Client: My target is a putative gamma-glutamylcyclotransferase from Hellea balneolensis: MSGHYENTAFAMPALGAPKMAKPDNSATRLFVYGTLAPGEENHHIMDGMRGEWKPAHVNGRRMDSGWGVQNRHPGFIPDAKAEPVRGLVFISDDLPQNWARLDRFEGADYHREPVVATLEDGNTVNAQIYRVFVSKRKH

The starting design is a 70-residue minibinder: SPEEVKRRYEELKARLRELVAQLRAAGDEQEDALDDQINEVIRQMPEILRNPENKAIISGGYREIDEILA

Backbone model:
């Protein structure tokens, strides 16, 4: 069989070729801005999960303690239009088996959602964050 | 069912708007009690908002809640 065809797998344009879409893998990444970080008060909660910690930032507003009546720990409100806030991304294939435990530790006032985190090299990853909601307004 | 989930989500948002309006009108003595009620409504939302099956029936999600509280 003599082919006169070109292998279309190699015919992609050299310029402007679309990159292959990557599945959202936020289930194996957690952005940490508070007491779970290495060296912080509750870092031991992360014990038993193998992984790596990378400096990162997420756009939003970090609040020190006092954002809620019972909460002594920092809170975060993601906002893509706000300033970047430094933290760490924990990357671990052990996270999916541990989300229920982490959710229980963080409690009912912390809510887990996907965010986009920017690493030091400028690359972005999808990660989970434990965010809060703030209802009180003080001047 | 999707319809029941959407109805529940709209009920939670309506309750949240009502409580926020009360908080804005409240004196200092009522702030903590109203905050507790607001937080109780918010604590019911993750089972809806984190479930990927609900993505098509929830517009805005956490962003919409942020707007209500703003």
């Amino acid at each position: 069989m003599s082919g006169h065809y070109e292998n279309t797998a190699f015919a992609m344009p050299a310029l402007g070729a679309p990159k292959m879409a990557k599945p959202d893998n936020s289930a194996t990444r957690l952005f940490v801005y508070g007491t779970l970080a290495p060296g912080e008060e509750n870092h031991h909660i992360m014990d038993g999960m193998r992984g790596e910690w990378k400096p990162a930032h997420v756009n939003g507003r970090r609040m020190d303690s006092g954002w809620g009546v019972q909460n002594r720990h920092p809170g975060f409100i993601p906002d893509a239009k706000a300033e970047p806030v430094r933290g760490l991304v924990f990357i671990s294939d052990d996270l999916p088996q541990n989300w229920a435990r982490l959710d229980r530790f963080e409690g009912a006032d912390y809510h887990r959602e996907p965010v986009v985190a920017t690493l030091e090299d400028g690359n972005t990853v999808n990660a989970q964050i434990y965010r809060v909601f703030v209802s009180k307004r003080k001047h | 069912s999707p319809e029941e989930v959407k109805r529940r989500y709209e009920e939670l948002k309506a309750r949240l708007r009502e409580l926020v309006a009360q908080l804005r009108a409240a004196g200092d003595e009522q702030e903590d009690a109203l905050d507790d009620q607001i937080n109780e409504v918010i604590r019911q939302m993750p089972e809806i908002l984190r479930n990927p099956e609900n993505k098509a029936i929830i517009s805005g999600g956490y962003r919409e809640i942020d707007e209500i509280l703003a």

How does it sit?

Consultant: The structures and binding verdicts here are all computed predictions, not measurements. The binder docks through helices 2 and 4. Its Ile42, Tyr62, Ile65 and Leu69 gather around target Phe133, on a strand. Binder Asp32, Arg43, Arg50, Arg63 and Asp66 form salt bridges with target Lys136, Asp109, Asp103, Glu113 and Arg131, respectively.

Client: Taking that as the working design, what does E31Y do?

Consultant: It is predicted to diminish binding. Binder Glu31, in helix 2, has no steady target contact, and the tyrosine mutant cannot be placed reliably, so contacts don't explain the loss.

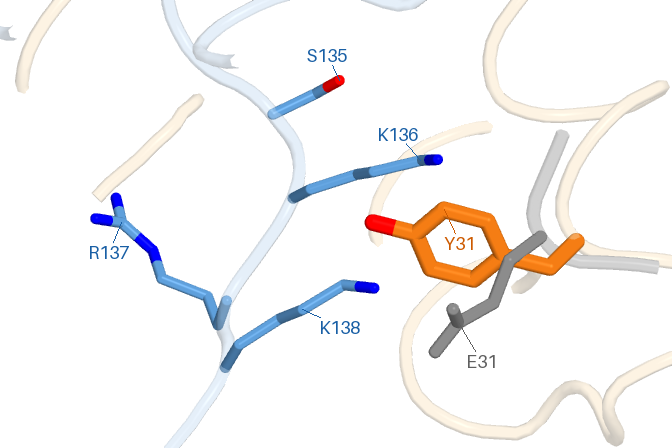
E31Y overlaid on the earlier pose near target Ser135 to Lys138, with the old side chain gray, the new one orange and target residues blue. Here and below, any dashes link polar atoms that lie close in one sampled model; a bond that most other predictions lack is treated as absent in the text.

Client: And L69Q, in helix 4?

Consultant: That mutant is a much poorer predicted binder. Leucine rests against target Phe133, and with glutamine the pose is uncertain. A polar amide probably makes a poor substitute for a hydrocarbon beside that ring.

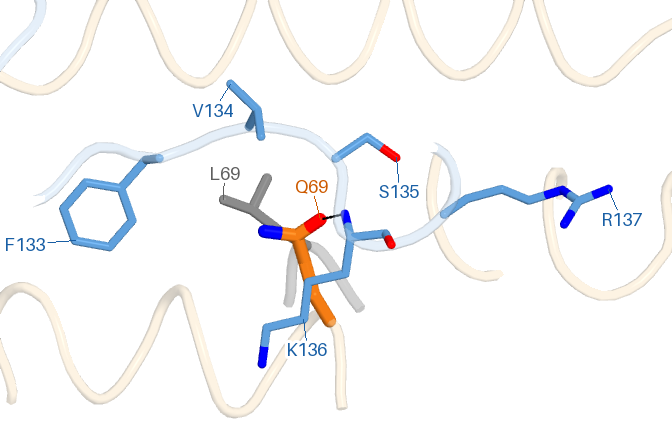
L69Q beside target Phe133 to Arg137.

Client: What about L23K with N39K?

Consultant: The pair is predicted to boost binding and becomes the working design. In helix 1, Leu23 only grazes target Ser135, whereas lysine hydrogen-bonds to it and to the Lys136 backbone. In helix 2, Asn39 has no steady partner, but lysine lies against target Trp67. Binder Ala26 and Glu31 also pick up target Lys138, while binder Asp35 loses its bond to Ser135. Either lysine could be responsible for the gain.

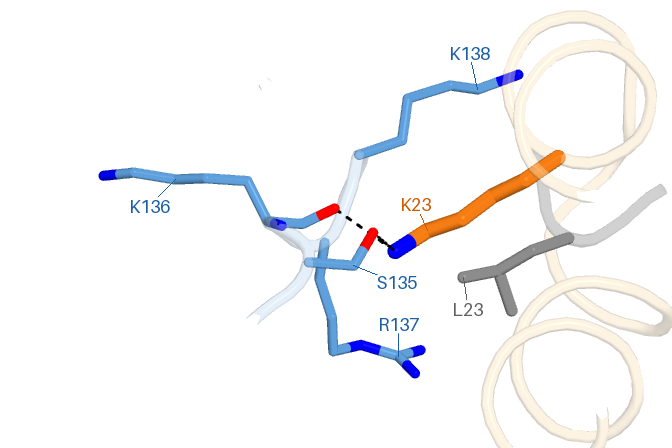
L23K with target Ser135 to Lys138.

Client: Then K39I?

Consultant: It is predicted to diminish binding sharply. Isoleucine gives up target Trp67 and only brushes Gly68 and Asp109, while binder Ala26 and Glu31 lose contacts with target Lys138 and His139. Lysine's long, flexible chain seems to reach the indole ring where a shorter, branched one cannot.

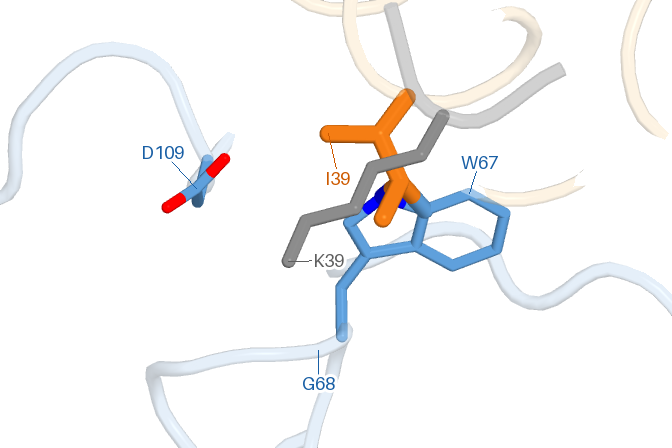
K39I near target Trp67, Gly68 and Asp109.

Client: How do D28R, L49M, R50W and L69V fare together?

Consultant: They give a far poorer predicted binder, with no dependable pose. In the working design, binder Asp28 hydrogen-bonds to target His139, Leu49 skims His111, Arg50 bonds to the backbone of Asp103, Gly107 and Tyr110, and Leu69 covers Phe133 to Ser135. Reversing a charge, replacing arginine with a bulky ring and shortening leucine could each cost something, but the blame can't be divided.

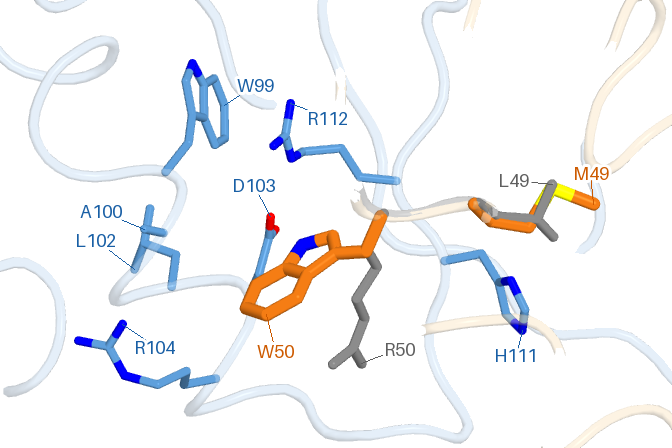
R50W and L49M overlaid on the earlier pose, with target residues including Asp103, His111 and Arg112.

Client: I42D with Y62D?

Consultant: This is predicted to diminish binding greatly, and the placement is unreliable. Binder Ile42 touches target Phe133, while Tyr62 lies across Glu113, Arg131 and Phe133 and hydrogen-bonds to the Arg112 backbone. Short, charged aspartates presumably remove the nonpolar cover from Phe133, and one may repel Glu113.

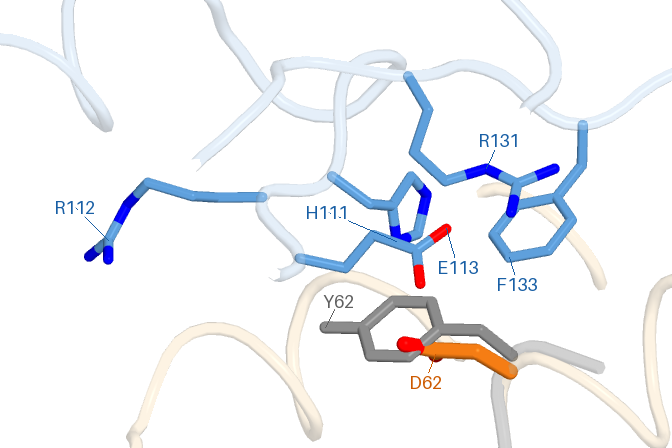
Y62D overlaid on the earlier pose beside target His111 to Glu113, Arg131 and Phe133.

Client: Suppose we take I42V and R50K.

Consultant: Predicted binding is about the same, so the working design stays. Valine still meets target Phe133. Lysine trades arginine's backbone hydrogen bonds for a salt bridge to target Asp103, and binder Glu31 loses contacts with target Lys138 and His139. Keeping one side chain nonpolar and the other positive appears sufficient here.

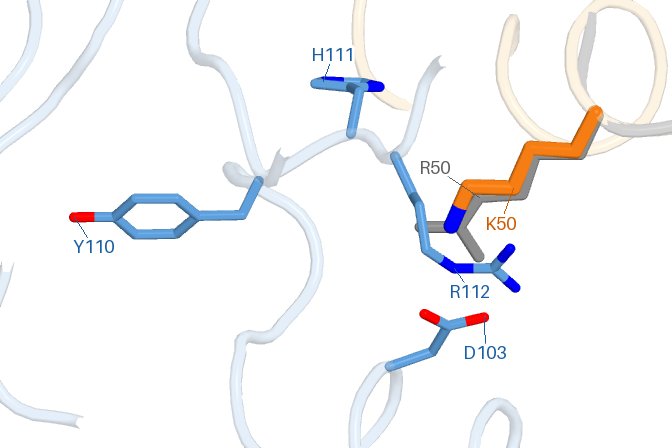
R50K, with the old binder overlaid on the new pose, near target Asp103 and Tyr110 to Arg112.

Client: What happens with K23Y and P46N?

Consultant: The mutant is a much poorer predicted binder, and its position on the target is doubtful. Binder Lys23 bonds to target Ser135 and Lys136, and Pro46 sits against Ala108 and His111. A rigid ring may not reproduce lysine's bonds, and asparagine makes a nonpolar contact polar; either could be at fault.

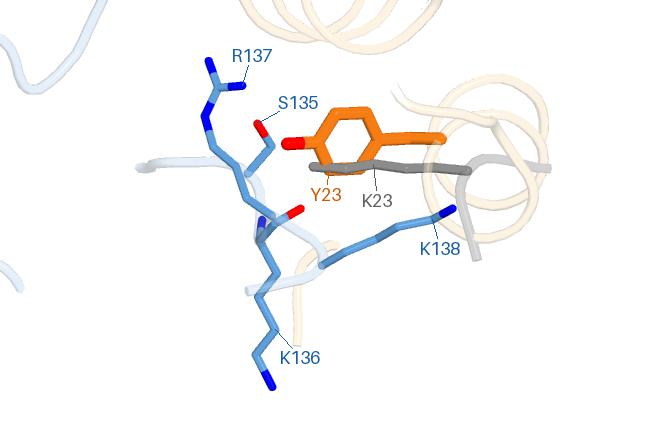
K23Y near target Ser135 to Lys138.

Client: And I42L with D66N?

Consultant: Together they are predicted to diminish binding severely, leaving no trustworthy pose. Both original residues touch target Phe133, and binder Asp66 also forms a salt bridge with target Arg131. Neutral asparagine cannot keep that charge pairing, though leucine's different branching may matter too.

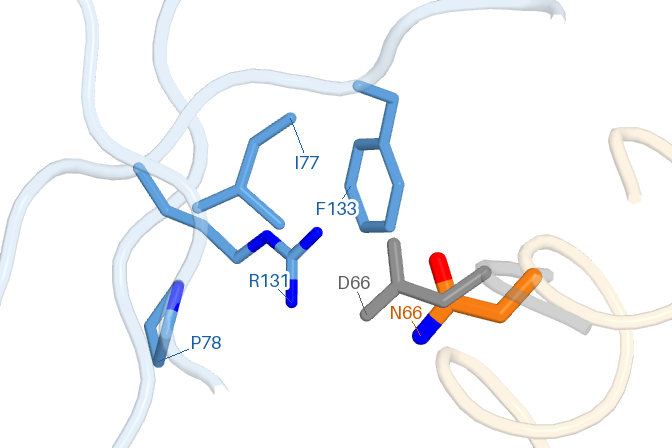
D66N with target Ile77, Pro78, Arg131 and Phe133.

Client: What about D66E alone?

Consultant: That is a far poorer predicted binder. The charge survives, but the chain is a carbon longer and the pose becomes uncertain. I infer that aspartate's exact reach matters for pairing with target Arg131 beside Phe133.

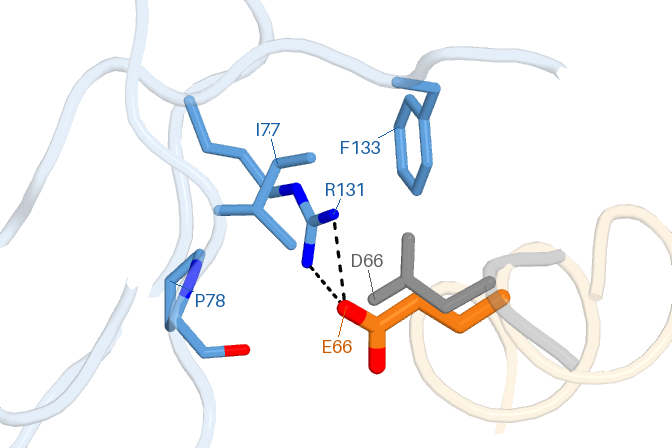
D66E with target Ile77, Pro78, Arg131 and Phe133.

Client: How does L69F fare?

Consultant: It is predicted to diminish binding steeply. Leucine fits against target Phe133, Val134 and Ser135, while the phenylalanine mutant has no settled placement. Since glutamine also fares badly, this spot seems to need leucine's shape as well as its nonpolar character.

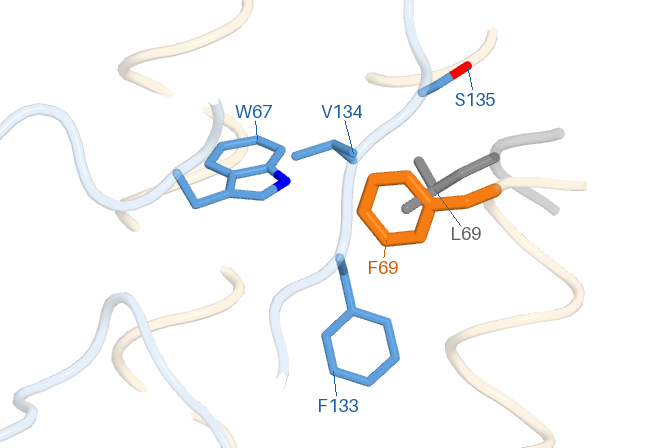
L69F near target Trp67 and Phe133 to Ser135.

Client: R50Y together with Y62F?

Consultant: Predicted binding hardly moves, and neither change is kept. Binder Phe62 retains the contacts with target Glu113, Arg131 and Phe133 but loses the hydrogen bond to the Arg112 backbone. Binder Tyr50 leaves target Asp103, settles against His111 and Arg112, and bonds to that same backbone, possibly compensating. Binder Glu31 also slips off target Lys138.

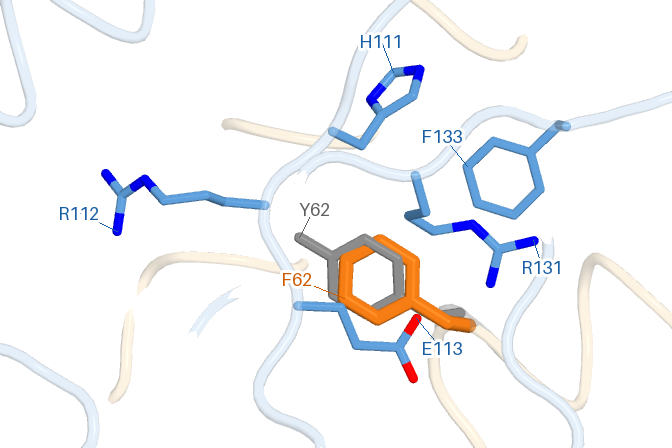
Y62F beside target His111 to Glu113, Arg131 and Phe133.

Client: What do K23Q and D28E do?

Consultant: They make a better predicted binder, which becomes the working design. Binder Gln23 keeps the hydrogen bond to target Ser135 but not to Lys136; Glu28 still touches target His139 without bonding to it. Binder Asp35 regains Ser135, Glu31 shifts its packing from Lys138 to His139, and Asp66 loses touch with Phe133. This mix of gains and losses doesn't clearly explain the improvement.

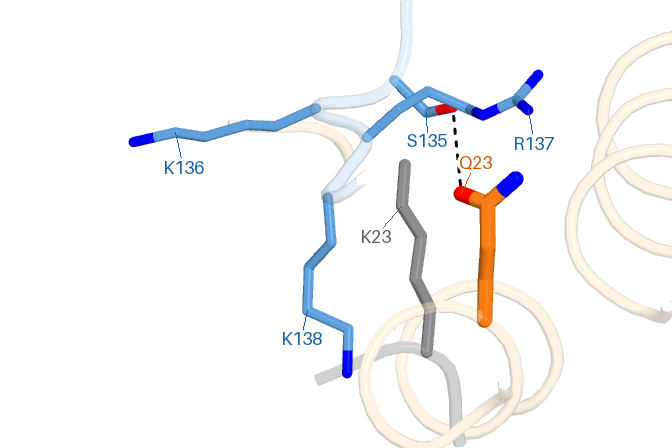
K23Q with target Ser135 to Lys138.

Client: And I38K, K39Q, Y62F and I65E at once?

Consultant: That set is predicted to diminish binding heavily, with no credible pose. Binder Ile38 and Lys39 lean on target Trp67, Tyr62 on Glu113 and Phe133, and Ile65 on Phe133. Placing charges where isoleucines meet aromatic rings is a plausible cause, but no change is isolated.

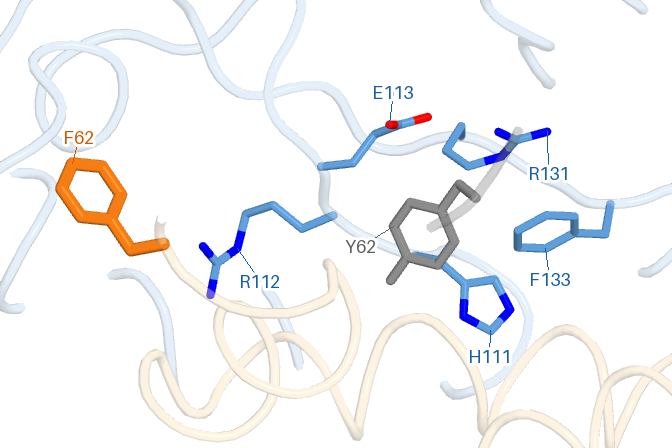
Y62F overlaid on the earlier pose near target His111 to Glu113, Arg131 and Phe133.

Client: What about K55Y, in helix 3?

Consultant: The mutant is a poorer predicted binder. Neither lysine nor tyrosine holds a steady target contact there. Binder Gln23 loses its hydrogen bond to target Ser135, but nothing at the changed position explains why.

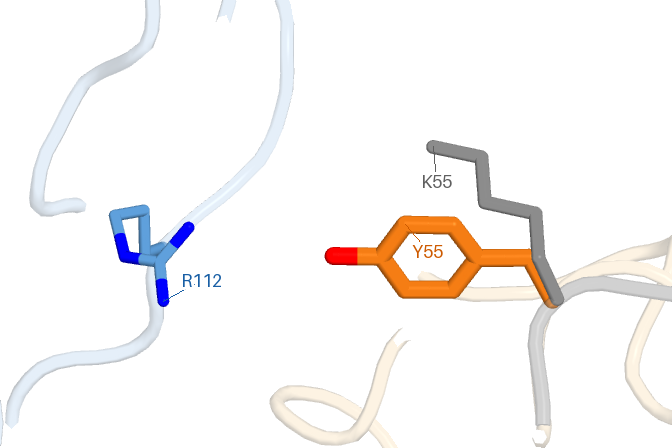
K55Y near target Arg112, with the old binder overlaid on the new pose.

Client: How about Q23R, R24D, E31Q and P46V?

Consultant: These are predicted to boost binding, and all four enter the working design. Binder Arg23 keeps the bond to target Ser135. Binder Asp24 rests against target Lys138, replacing a backbone hydrogen bond with a contact between opposite charges. Binder Gln31 still touches target Arg137 but gives up glutamate's salt bridge and its bonds to Lys138 and His139. Binder Val46 keeps His111 and adds Phe133, perhaps extending the nonpolar patch.

Elsewhere, binder Asp66 regains Phe133, and the backbones of Leu69 and Ala70 bond to Ser135 and Lys138, while binder Glu28, Asp35 and Arg43 lose contacts. No single change can claim the gain.

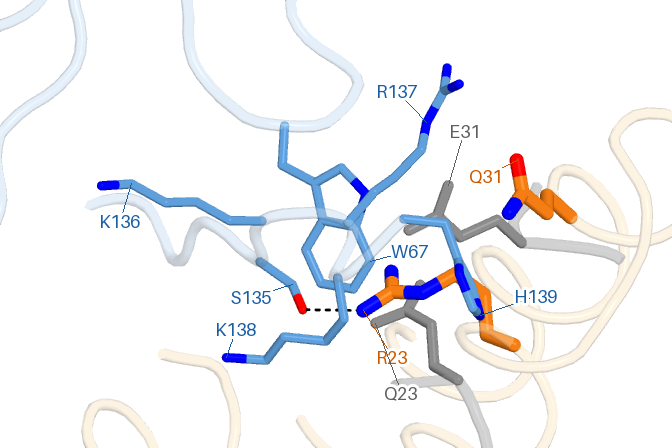
E31Q and Q23R with target Trp67 and Ser135 to His139.

Client: Then R23L, D24R, D35E and R63E?

Consultant: The combination is predicted to diminish binding. Binder Leu23 cannot hydrogen-bond to target Ser135 through its side chain, and Arg24 only skims Lys138, now a like charge. Binder Glu35 gains a salt bridge to target Arg137 and still touches Trp67, but loses aspartate's hydrogen bond to it. Position 63 has no steady partner either way. Binder Ile42 also loses Trp67, and Ala70 loses Lys138. The new bridge apparently doesn't cover these losses.

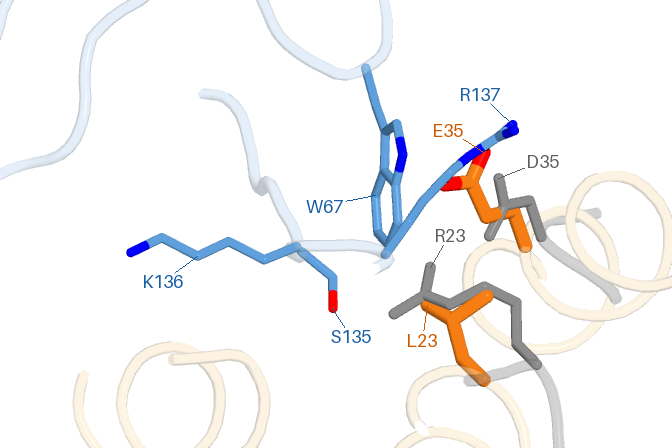
D35E and R23L near target Trp67 and Ser135 to Arg137.

Client: And K55Y on the current working design?

Consultant: Here it yields a better predicted binder and is kept. Lysine has no steady contact, whereas tyrosine lightly brushes the target's Asp24, Pro114 and Gln128. Binder Arg23 adds a bond to the target Lys136 backbone, and Tyr62 reaches target Pro114. Such light contact explains little, and the earlier, opposite result suggests that the effect depends on the surrounding sequence.

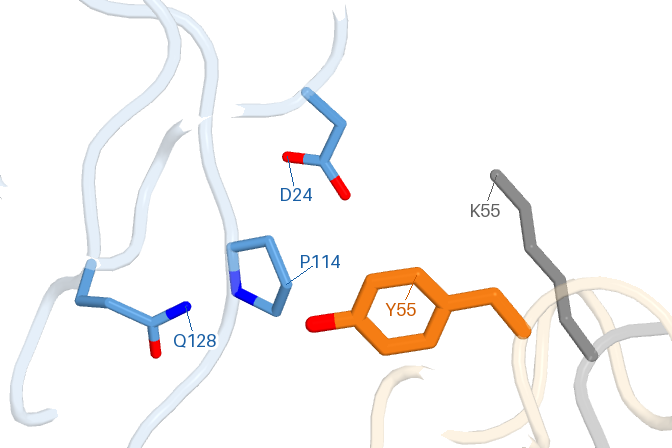
K55Y with target Asp24, Pro114 and Gln128.

Client: Which design is best overall?

Consultant: That one. It is a far better predicted binder than the start and has a confidently modelled interface. It carries L23R, R24D, D28E, E31Q, N39K, P46V and K55Y: SPEEVKRRYEELKARLRELVAQRDAAGEEQQDALDDQIKEVIRQMVEILRNPENYAIISGGYREIDEILA

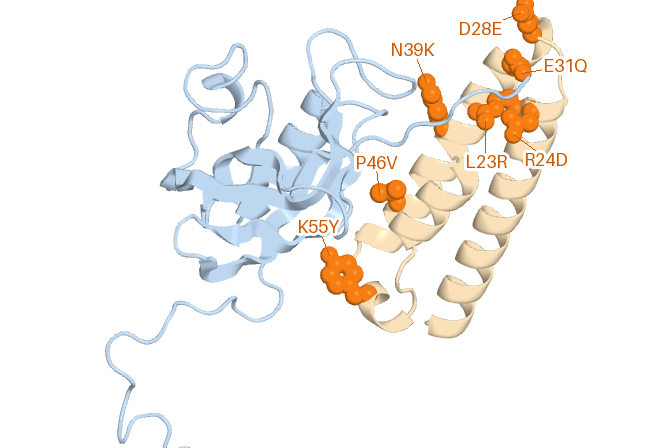
The whole final complex, with the target pale blue, the binder pale orange and side chains that differ from the start as orange spheres.

Client: So what does this target want from a binder?

Consultant: The predictions favor nonpolar cover for target Phe133, supplied by binder Ile42, Val46, Ile65 and Leu69, with an aromatic ring at binder position 62 along the neighboring strand. Target Trp67 is met by binder Asp35, Ile38, Ile42 and the long chain of Lys39. Around that core, they favor aspartate at binder position 66 for target Arg131, and a long, flexible hydrogen-bond donor at 23 for target Ser135. Binder acids at 24, 32 and 35 complement target Arg137 and Lys138. Binder position 50 appears more forgiving, accepting arginine, or lysine or tyrosine in paired changes, while tyrosine at 55 helps only in the later sequence.

They argue against replacing binder Leu69, lengthening Asp66, or putting isoleucine at 39 or tyrosine at 31. On the weaker evidence of combined changes, they also disfavor removing the charge at 66 or introducing charges at binder positions 38, 42, 62 and 65.